Substitutions in a minibinder against thioredoxin

The site on thioredoxin posed a mixed chemical problem. A binder had to cover the nonpolar side chains of a phenylalanine, a methionine and two alanines, while accommodating nearby charges, amides and loop backbone that could otherwise hydrogen-bond to water. All structures and binding outcomes described here were computed rather than measured.

Target sequence: MKLLKFKQNNCTPCKMVDQFIVEDLKTDADETLILFSGDKRADELAAKYGVMQTPTLVLVGDNEEVIDIVRGVGQAKIRGIFEKRGLI

Starting minibinder, 70 residues: GPFVKSDKDLDAMEALTLFARISSLASSPEAAREARENGEVDRLRRDVARVKNPLARESLEAKLRRLEAQ

Computed backbone of the complex, before any changes:
């Protein structure tokens, strides 16, 4: 399993979620993917998983199947998907 | 002919291109106002309605409604 974190530059909700993950959960996602920054792989993965808002966390299995998605800034749901990944 | 092409013909990368433009407009009140006045928001709405994936389409429609409310 991998936990993917999709974000954008100049995104206040993204900064809020990053602060919660680092300061409260003491961890980070397996990969951080910044959309619309020239990183084609980040944009292609966002398209693949249907990410149309940021921040969005996507937990993917070893066969690239979507196990869970958390959209937005809700701390309880963010904690839950980090727990599912085993990072906390 | 007897078969009509689906009007939901935009794929995932085309949807992401719409997301990129909508995000850019959302970051600038002046650009958002101009896009409402010059017909770009109306064109975006028509394009978003053509997005194949219903969850992506619904998310982008919600973002457009927020632009229109500015």
């Amino acid at each position: 399993m991998k936990l993917l974190k999709f974000k954008q530059n100049n995104c206040t909700p993204c900064k809020m979620v990053d602060q919660f993950i680092v300061e409260d959960l003491k961890t980070d996602a397996d990969e951080t993917l910044i959309l619309f920054s020239g990183d084609k792989r980040a944009d292609e993965l966002a398209a693949k998983y249907g990410v149309m808002q940021t921040p969005t966390l996507v937990l993917v299995g070893d066969n690239e199947e979507v196990i869970d998605i958390v959209r937005g800034v809700g701390q309880a749901k963010i904690r839950g998907i980090f727990e599912k990944r085993g990072l906390i | 002919g007897p078969f009509v092409k689906s009007d939901k013909d935009l794929d995932a990368m085309e949807a992401l291109t719409l997301f990129a433009r909508i995000s850019s407009l959302a970051s600038s009140p002046e650009a958002a106002r101009e896009a409402r006045e010059n017909g770009e928001v109306d064109r975006l709405r028509r394009d978003v309605a053509r997005v194949k994936n219903p969850l992506a389409r619904e998310s982008l429609e919600a973002k457009l409604r927020r632009l229109e409310a500015q």

In the starting model, binder helix 1 lay across target F36, M52 and the helical stretch from D43 to A47, while helix 4 met target M52 and Q53. Each step was made on the working design, meaning the best binder found up to that point.

Step 1. The substitution was F to I at position 19, in binder helix 1, where the ring had rested against target F36, M52 and Q53. With isoleucine engineered in, the binder was predicted to be a far looser partner, and the change was dropped. No reliable bound arrangement emerged. A shorter, branched side chain probably could not span the surface that the flat ring had covered.

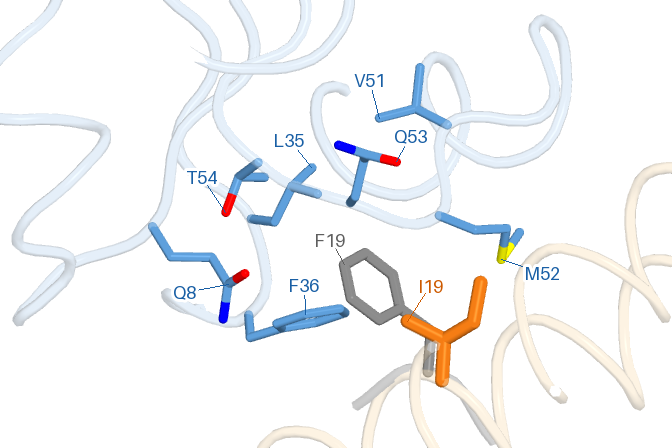
F to I at position 19, laid onto the earlier pose near target F36, M52 and Q53, with the old side chain gray, the new one orange and target residues blue. Dashes in these pictures mark polar contacts in a single prediction; the text follows the consensus of the predictions, so the two can differ.

Step 2. D to E at position 7 was combined with F to I at position 19. Binder D7 lay in a loop without lasting target contact, whereas F19 touched target F36, M52 and Q53. For this pair, the computed binding verdict was strongly unfavorable. The binder again lacked a dependable placement, so lengthening the acidic loop residue did not make up for the missing ring.

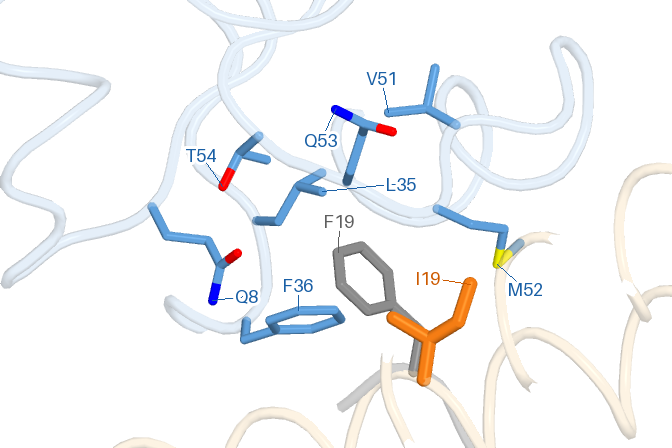
F to I at position 19, overlaid on the earlier pose beside target F36, M52 and Q53.

Step 3. F to K at position 19 came with L to F at position 60, in helix 4. Both original residues had touched target M52, with F19 also reaching F36 and Q53. Grafting the pair onto the working design greatly loosened its predicted grip and left the binding mode unresolved. Burying a charged lysine was a plausible cost, although the larger residue at 60 may also have crowded the interface.

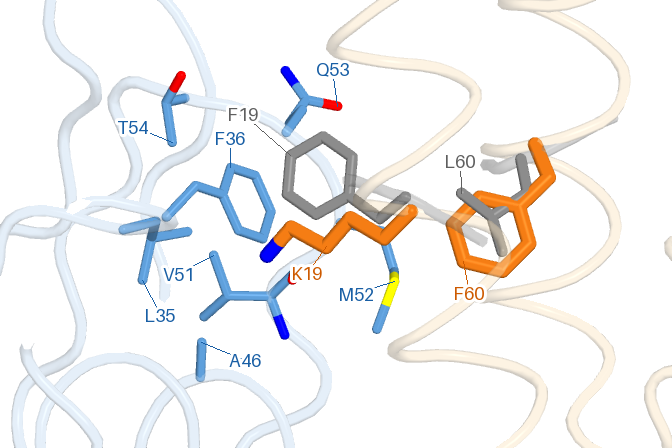
F to K at position 19 and L to F at position 60, laid onto the earlier pose near target F36, M52 and Q53.

Step 4. Helix 1 received A to L at position 20 and S to N at position 23. The alanine had sat against target F36, and the serine had only grazed Q8 and F36. With both built in, the target was expected to find the binder a much looser partner. No trustworthy complex was obtained. Branched leucine may have fitted poorly beside target F36, but its effect could not be separated from that of asparagine.

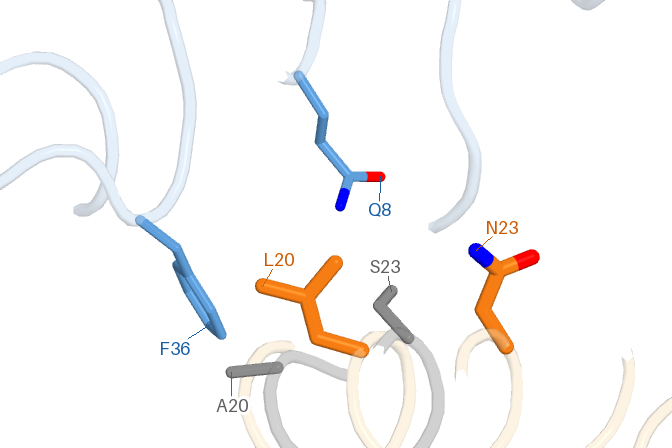
A to L at position 20 and S to N at position 23, with target Q8 and F36.

Step 5. A to M at position 15 and L to V at position 60 altered two residues that met target M52 from different helices. The predicted verdict on binding was heavily unfavorable, and the model settled on no clear placement. Adding bulk on one side of that methionine and removing it on another may have spoiled the fit around it.

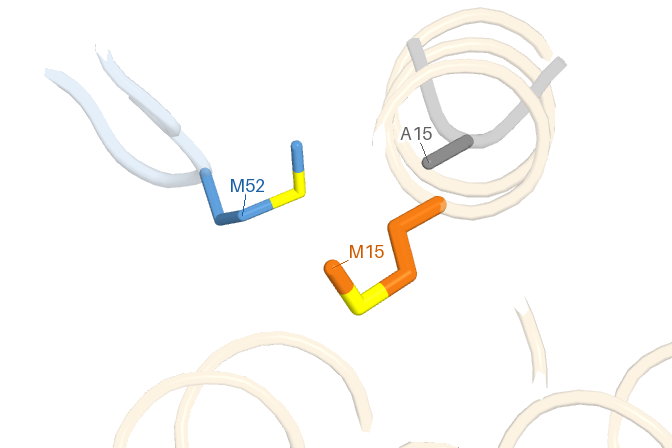
A to M at position 15, beside target M52.

Step 6. L to T at position 16 replaced a helix 1 residue that had contacted target F36, D43, A46 and M52. Introducing it sharply weakened the working design's modelled grip, and no new contacts could be assigned. Threonine is shorter, more polar and less suited to helices than leucine, so it probably failed to fill this central space.

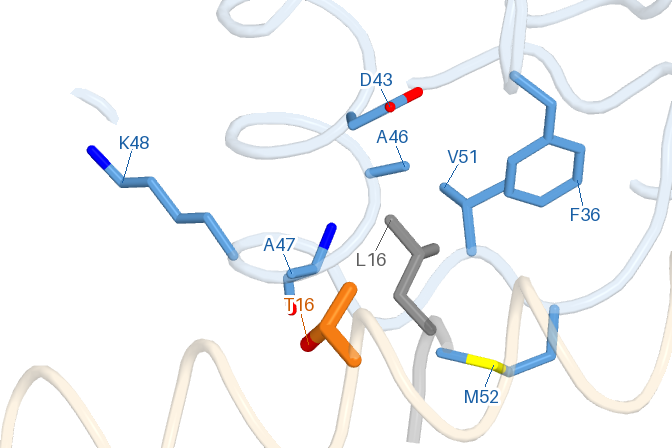
L to T at position 16, overlaid on the earlier pose among target F36, D43, A46 and M52.

Step 7. L to D at position 16 was paired with A to I at position 20. Both old side chains had touched target F36, and the leucine also met D43, A46 and M52. So modified, the binder was predicted to be a far looser partner, with no convincing bound orientation. Aspartate would have put a negative charge in a largely nonpolar space near target D43, a likely penalty, though isoleucine may have added its own.

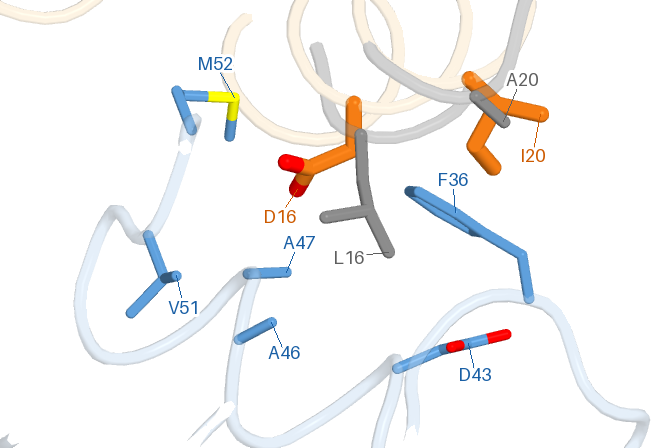
L to D at position 16 and A to I at position 20, laid onto the earlier pose near target F36, D43, A46 and M52.

Step 8. A to I at position 15 accompanied F to L at position 19. The alanine had leaned on target M52, and the ring on F36, M52 and Q53. Here the computed verdict was strongly unfavorable, and the complex was poorly defined. Both replacements were hydrophobic, which suggested that shape mattered as well as nonpolar character.

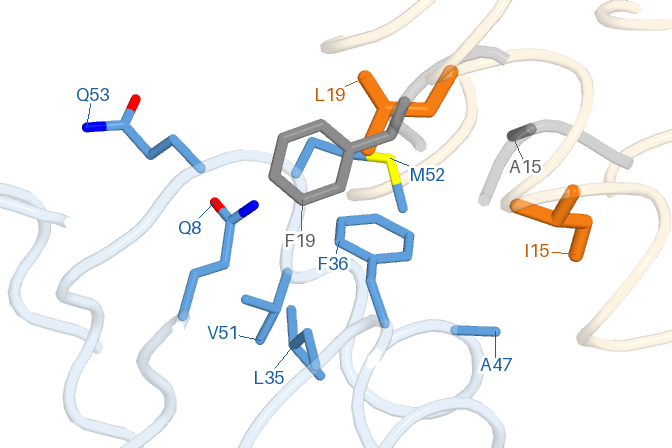
A to I at position 15 and F to L at position 19, with target F36, A47, M52 and Q53.

Step 9. A to W at position 20 came with S to V at position 59. The alanine had contacted target F36, while the serine, in helix 4, had brushed M52 and Q53. Adding both greatly loosened the predicted grip, so the starting sequence remained the working design. With no reliable structure, the cause was uncertain: the rigid indole may have obstructed target F36, or valine may have suited the helix and the neighboring target loop poorly.

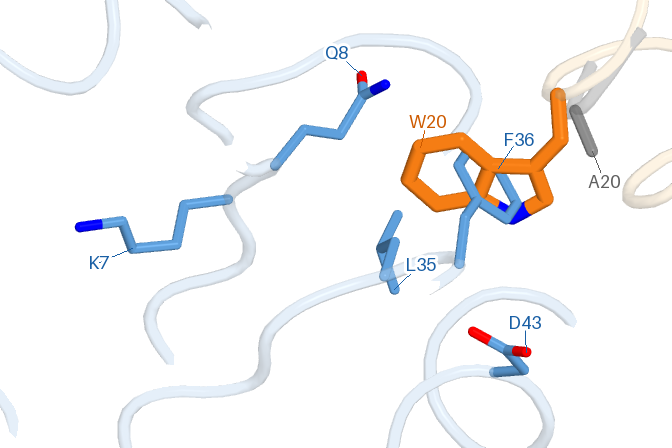
A to W at position 20, overlaid on the earlier pose near target Q8, L35 and F36.

Step 10. A to P at position 12 changed a helix 1 residue that lay against target A47. With proline in place, the binder was predicted to be a tighter partner and became the working design. P12 kept the A47 contact. Elsewhere, binder L16 now reached target A47, and binder S59 settled against M52 and hydrogen-bonded to Q53. Proline restricts the backbone and is often tolerated near the start of a helix, so it may have helped seat the binder.

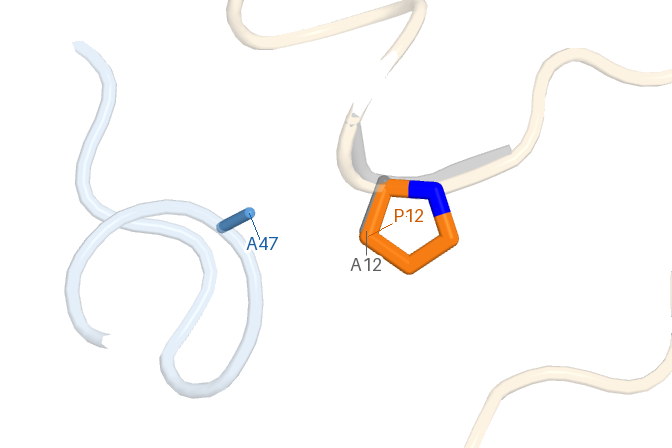
A to P at position 12, beside target A47.

Step 11. A to V at position 15 enlarged a side chain that had touched target M52. The modelled binding verdict was strongly unfavorable, and alanine stayed. The variant could not be placed with confidence. This lone substitution suggested that there was little room beside the methionine, although valine's weaker helix preference may also have mattered.

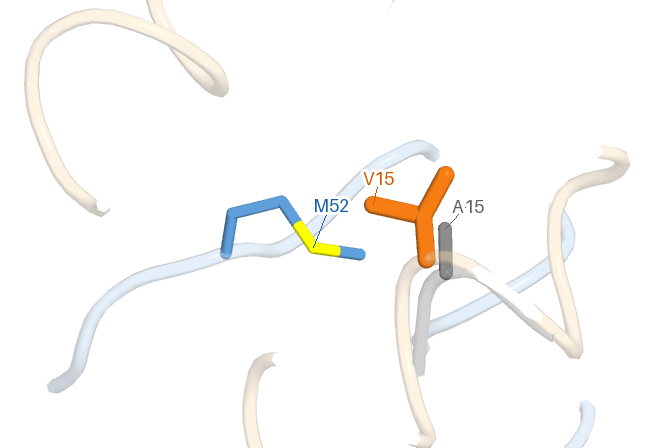
A to V at position 15, beside target M52.

Step 12. S to Q at position 59 lengthened a residue that had contacted target M52 and Q53, hydrogen-bonding to the latter. Grafting it onto the working design left the predicted grip about the same, and it was not adopted at this step. Glutamine lay against target M52 and hydrogen-bonded to R71 and the backbone of G50. These bonds may simply have offset the lost serine bond and the cost of ordering a longer side chain.

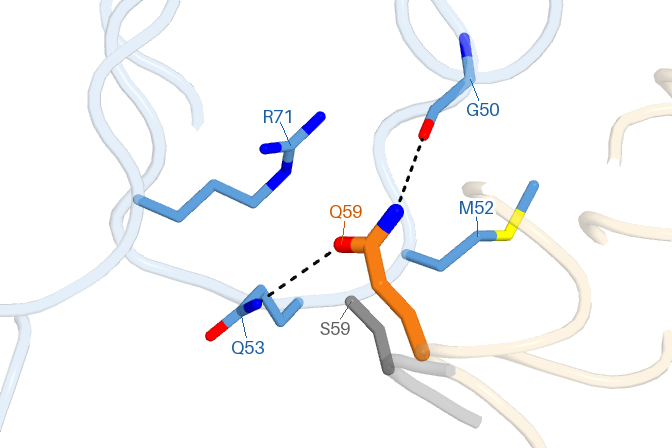
S to Q at position 59, with target G50, M52, Q53 and R71.

Step 13. Helix 4 received S to M at position 59 and L to V at position 60. Both old residues had touched target M52, and the serine also bonded to Q53. The target was expected to find this variant a far looser partner, and it was set aside. No credible complex emerged. Losing a polar contact or shortening the leucine could each have contributed, and the valine was shared with step 5.

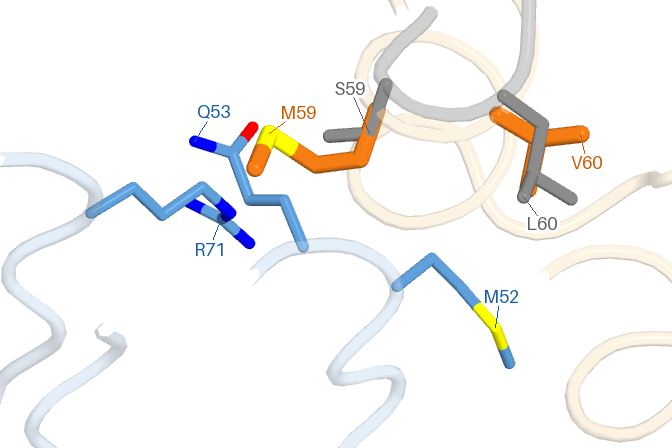
S to M at position 59 and L to V at position 60, laid onto the earlier pose near target M52, Q53 and R71.

Step 14. L to M at position 16 was combined with S to Q at position 59. The leucine had touched target F36, D43, A46, A47 and M52, and the serine M52 and Q53. The predicted verdict was favorable, and both substitutions were carried forward. M16 kept the same neighbors, while Q59 hydrogen-bonded to the backbone of target G50, M52 and Q53 and rested against M52 and R71. Since glutamine alone had been neutral, the gain appeared to depend on methionine, alone or in partnership with it. Its flexible, unbranched chain may have let the surfaces fit more closely.

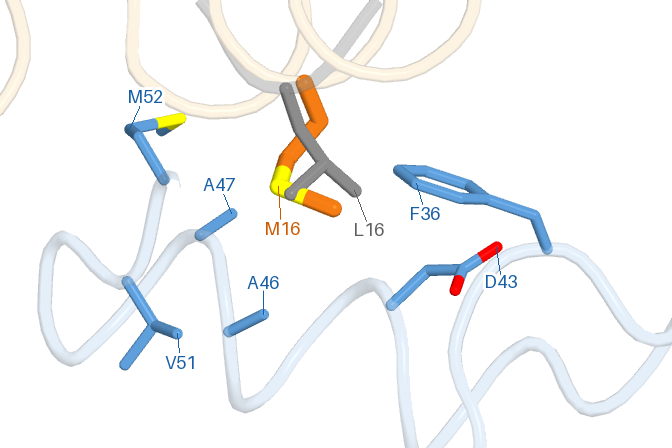
L to M at position 16, among target F36, D43, A46, A47 and M52.

Step 15. A to R at position 20 came with L to Q at position 55. The alanine had touched target F36, while the leucine, in helix 4, had no consistent target contact. Adding the pair improved the computed grip, and both joined the working design. R20 lay against target F36, and Q55 just reached R71. Arginine may have laid its flexible stem along the ring while keeping its charge in water, and glutamine may have suited the polar rim, but neither was tested alone.

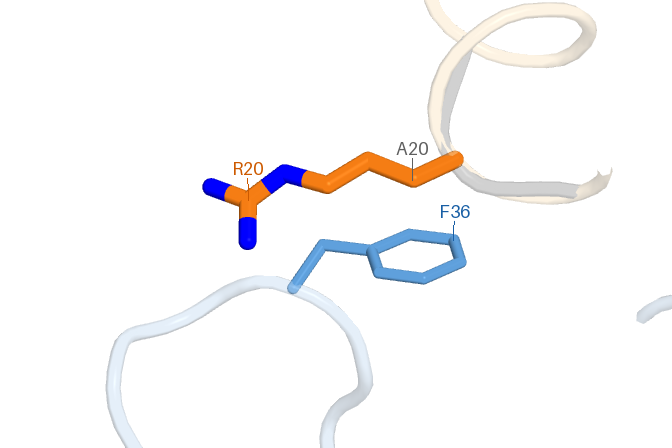
A to R at position 20, beside target F36.

Step 16. M to L at position 16 accompanied F to G at position 19. The methionine had contacted target F36, D43, A46, A47 and M52, and the ring L35, F36, M52 and Q53. For these substitutions the predicted verdict was heavily unfavorable, and neither was kept. The bound arrangement became uncertain. Leucine had served in earlier designs, so the likelier cause was glycine, which removed the ring and tends to destabilize helices.

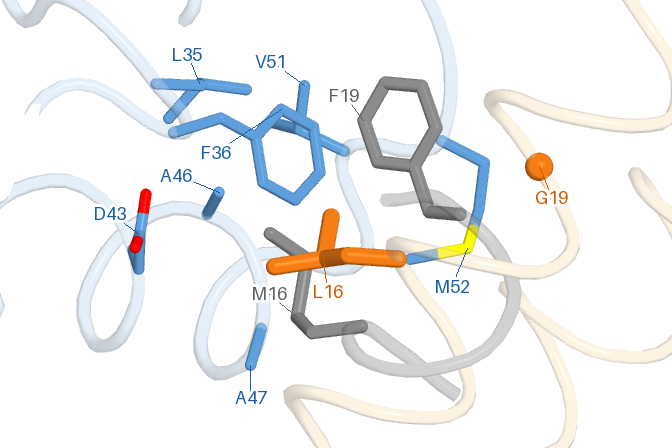
M to L at position 16 and F to G at position 19, with target L35, F36, D43, A46, A47 and M52.

Step 17. F to P at position 19 was paired with L to Q at position 60. The ring had covered target L35, F36, M52 and Q53, and the leucine had flanked M52. Grafting them on greatly loosened the predicted grip, and the working design stood. No dependable placement was found. Proline this far into helix 1 probably disrupted it as well as removing the ring, while glutamine made a nonpolar contact polar.

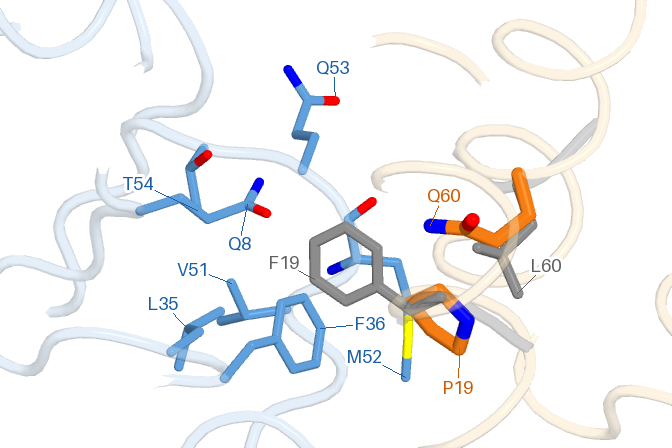
F to P at position 19 and L to Q at position 60, overlaid on the earlier pose near target L35, F36, M52 and Q53.

The best design was that of step 15, carrying P12, M16, R20, Q55 and Q59. It was predicted to bind far better than the start, and its interface was modelled with confidence.

Final sequence: GPFVKSDKDLDPMEAMTLFRRISSLASSPEAAREARENGEVDRLRRDVARVKNPQAREQLEAKLRRLEAQ

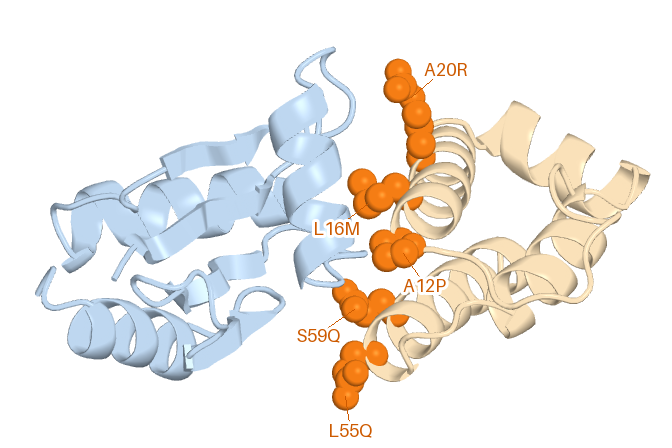
The final complex, with the target pale blue, the binder pale orange and side chains that differ from the start as orange spheres.

The predictions favored a nonpolar center over target F36 and M52, built from phenylalanine at binder position 19 and methionine, or else leucine, at 16. A small alanine at 15 and leucine at 60 joined binder A56 around target M52. At the edges, they favored proline at 12 against target A47, glutamine at 59 bonding to the target loop backbone when paired with M16, and arginine at 20 together with glutamine at 55.

They disfavored every variant that replaced F19, put a short polar residue at 16 or enlarged A15. Variants that replaced L60, put leucine, isoleucine or tryptophan at 20, or made 59 nonpolar also fared badly, though those warnings were less certain because each came with a second substitution.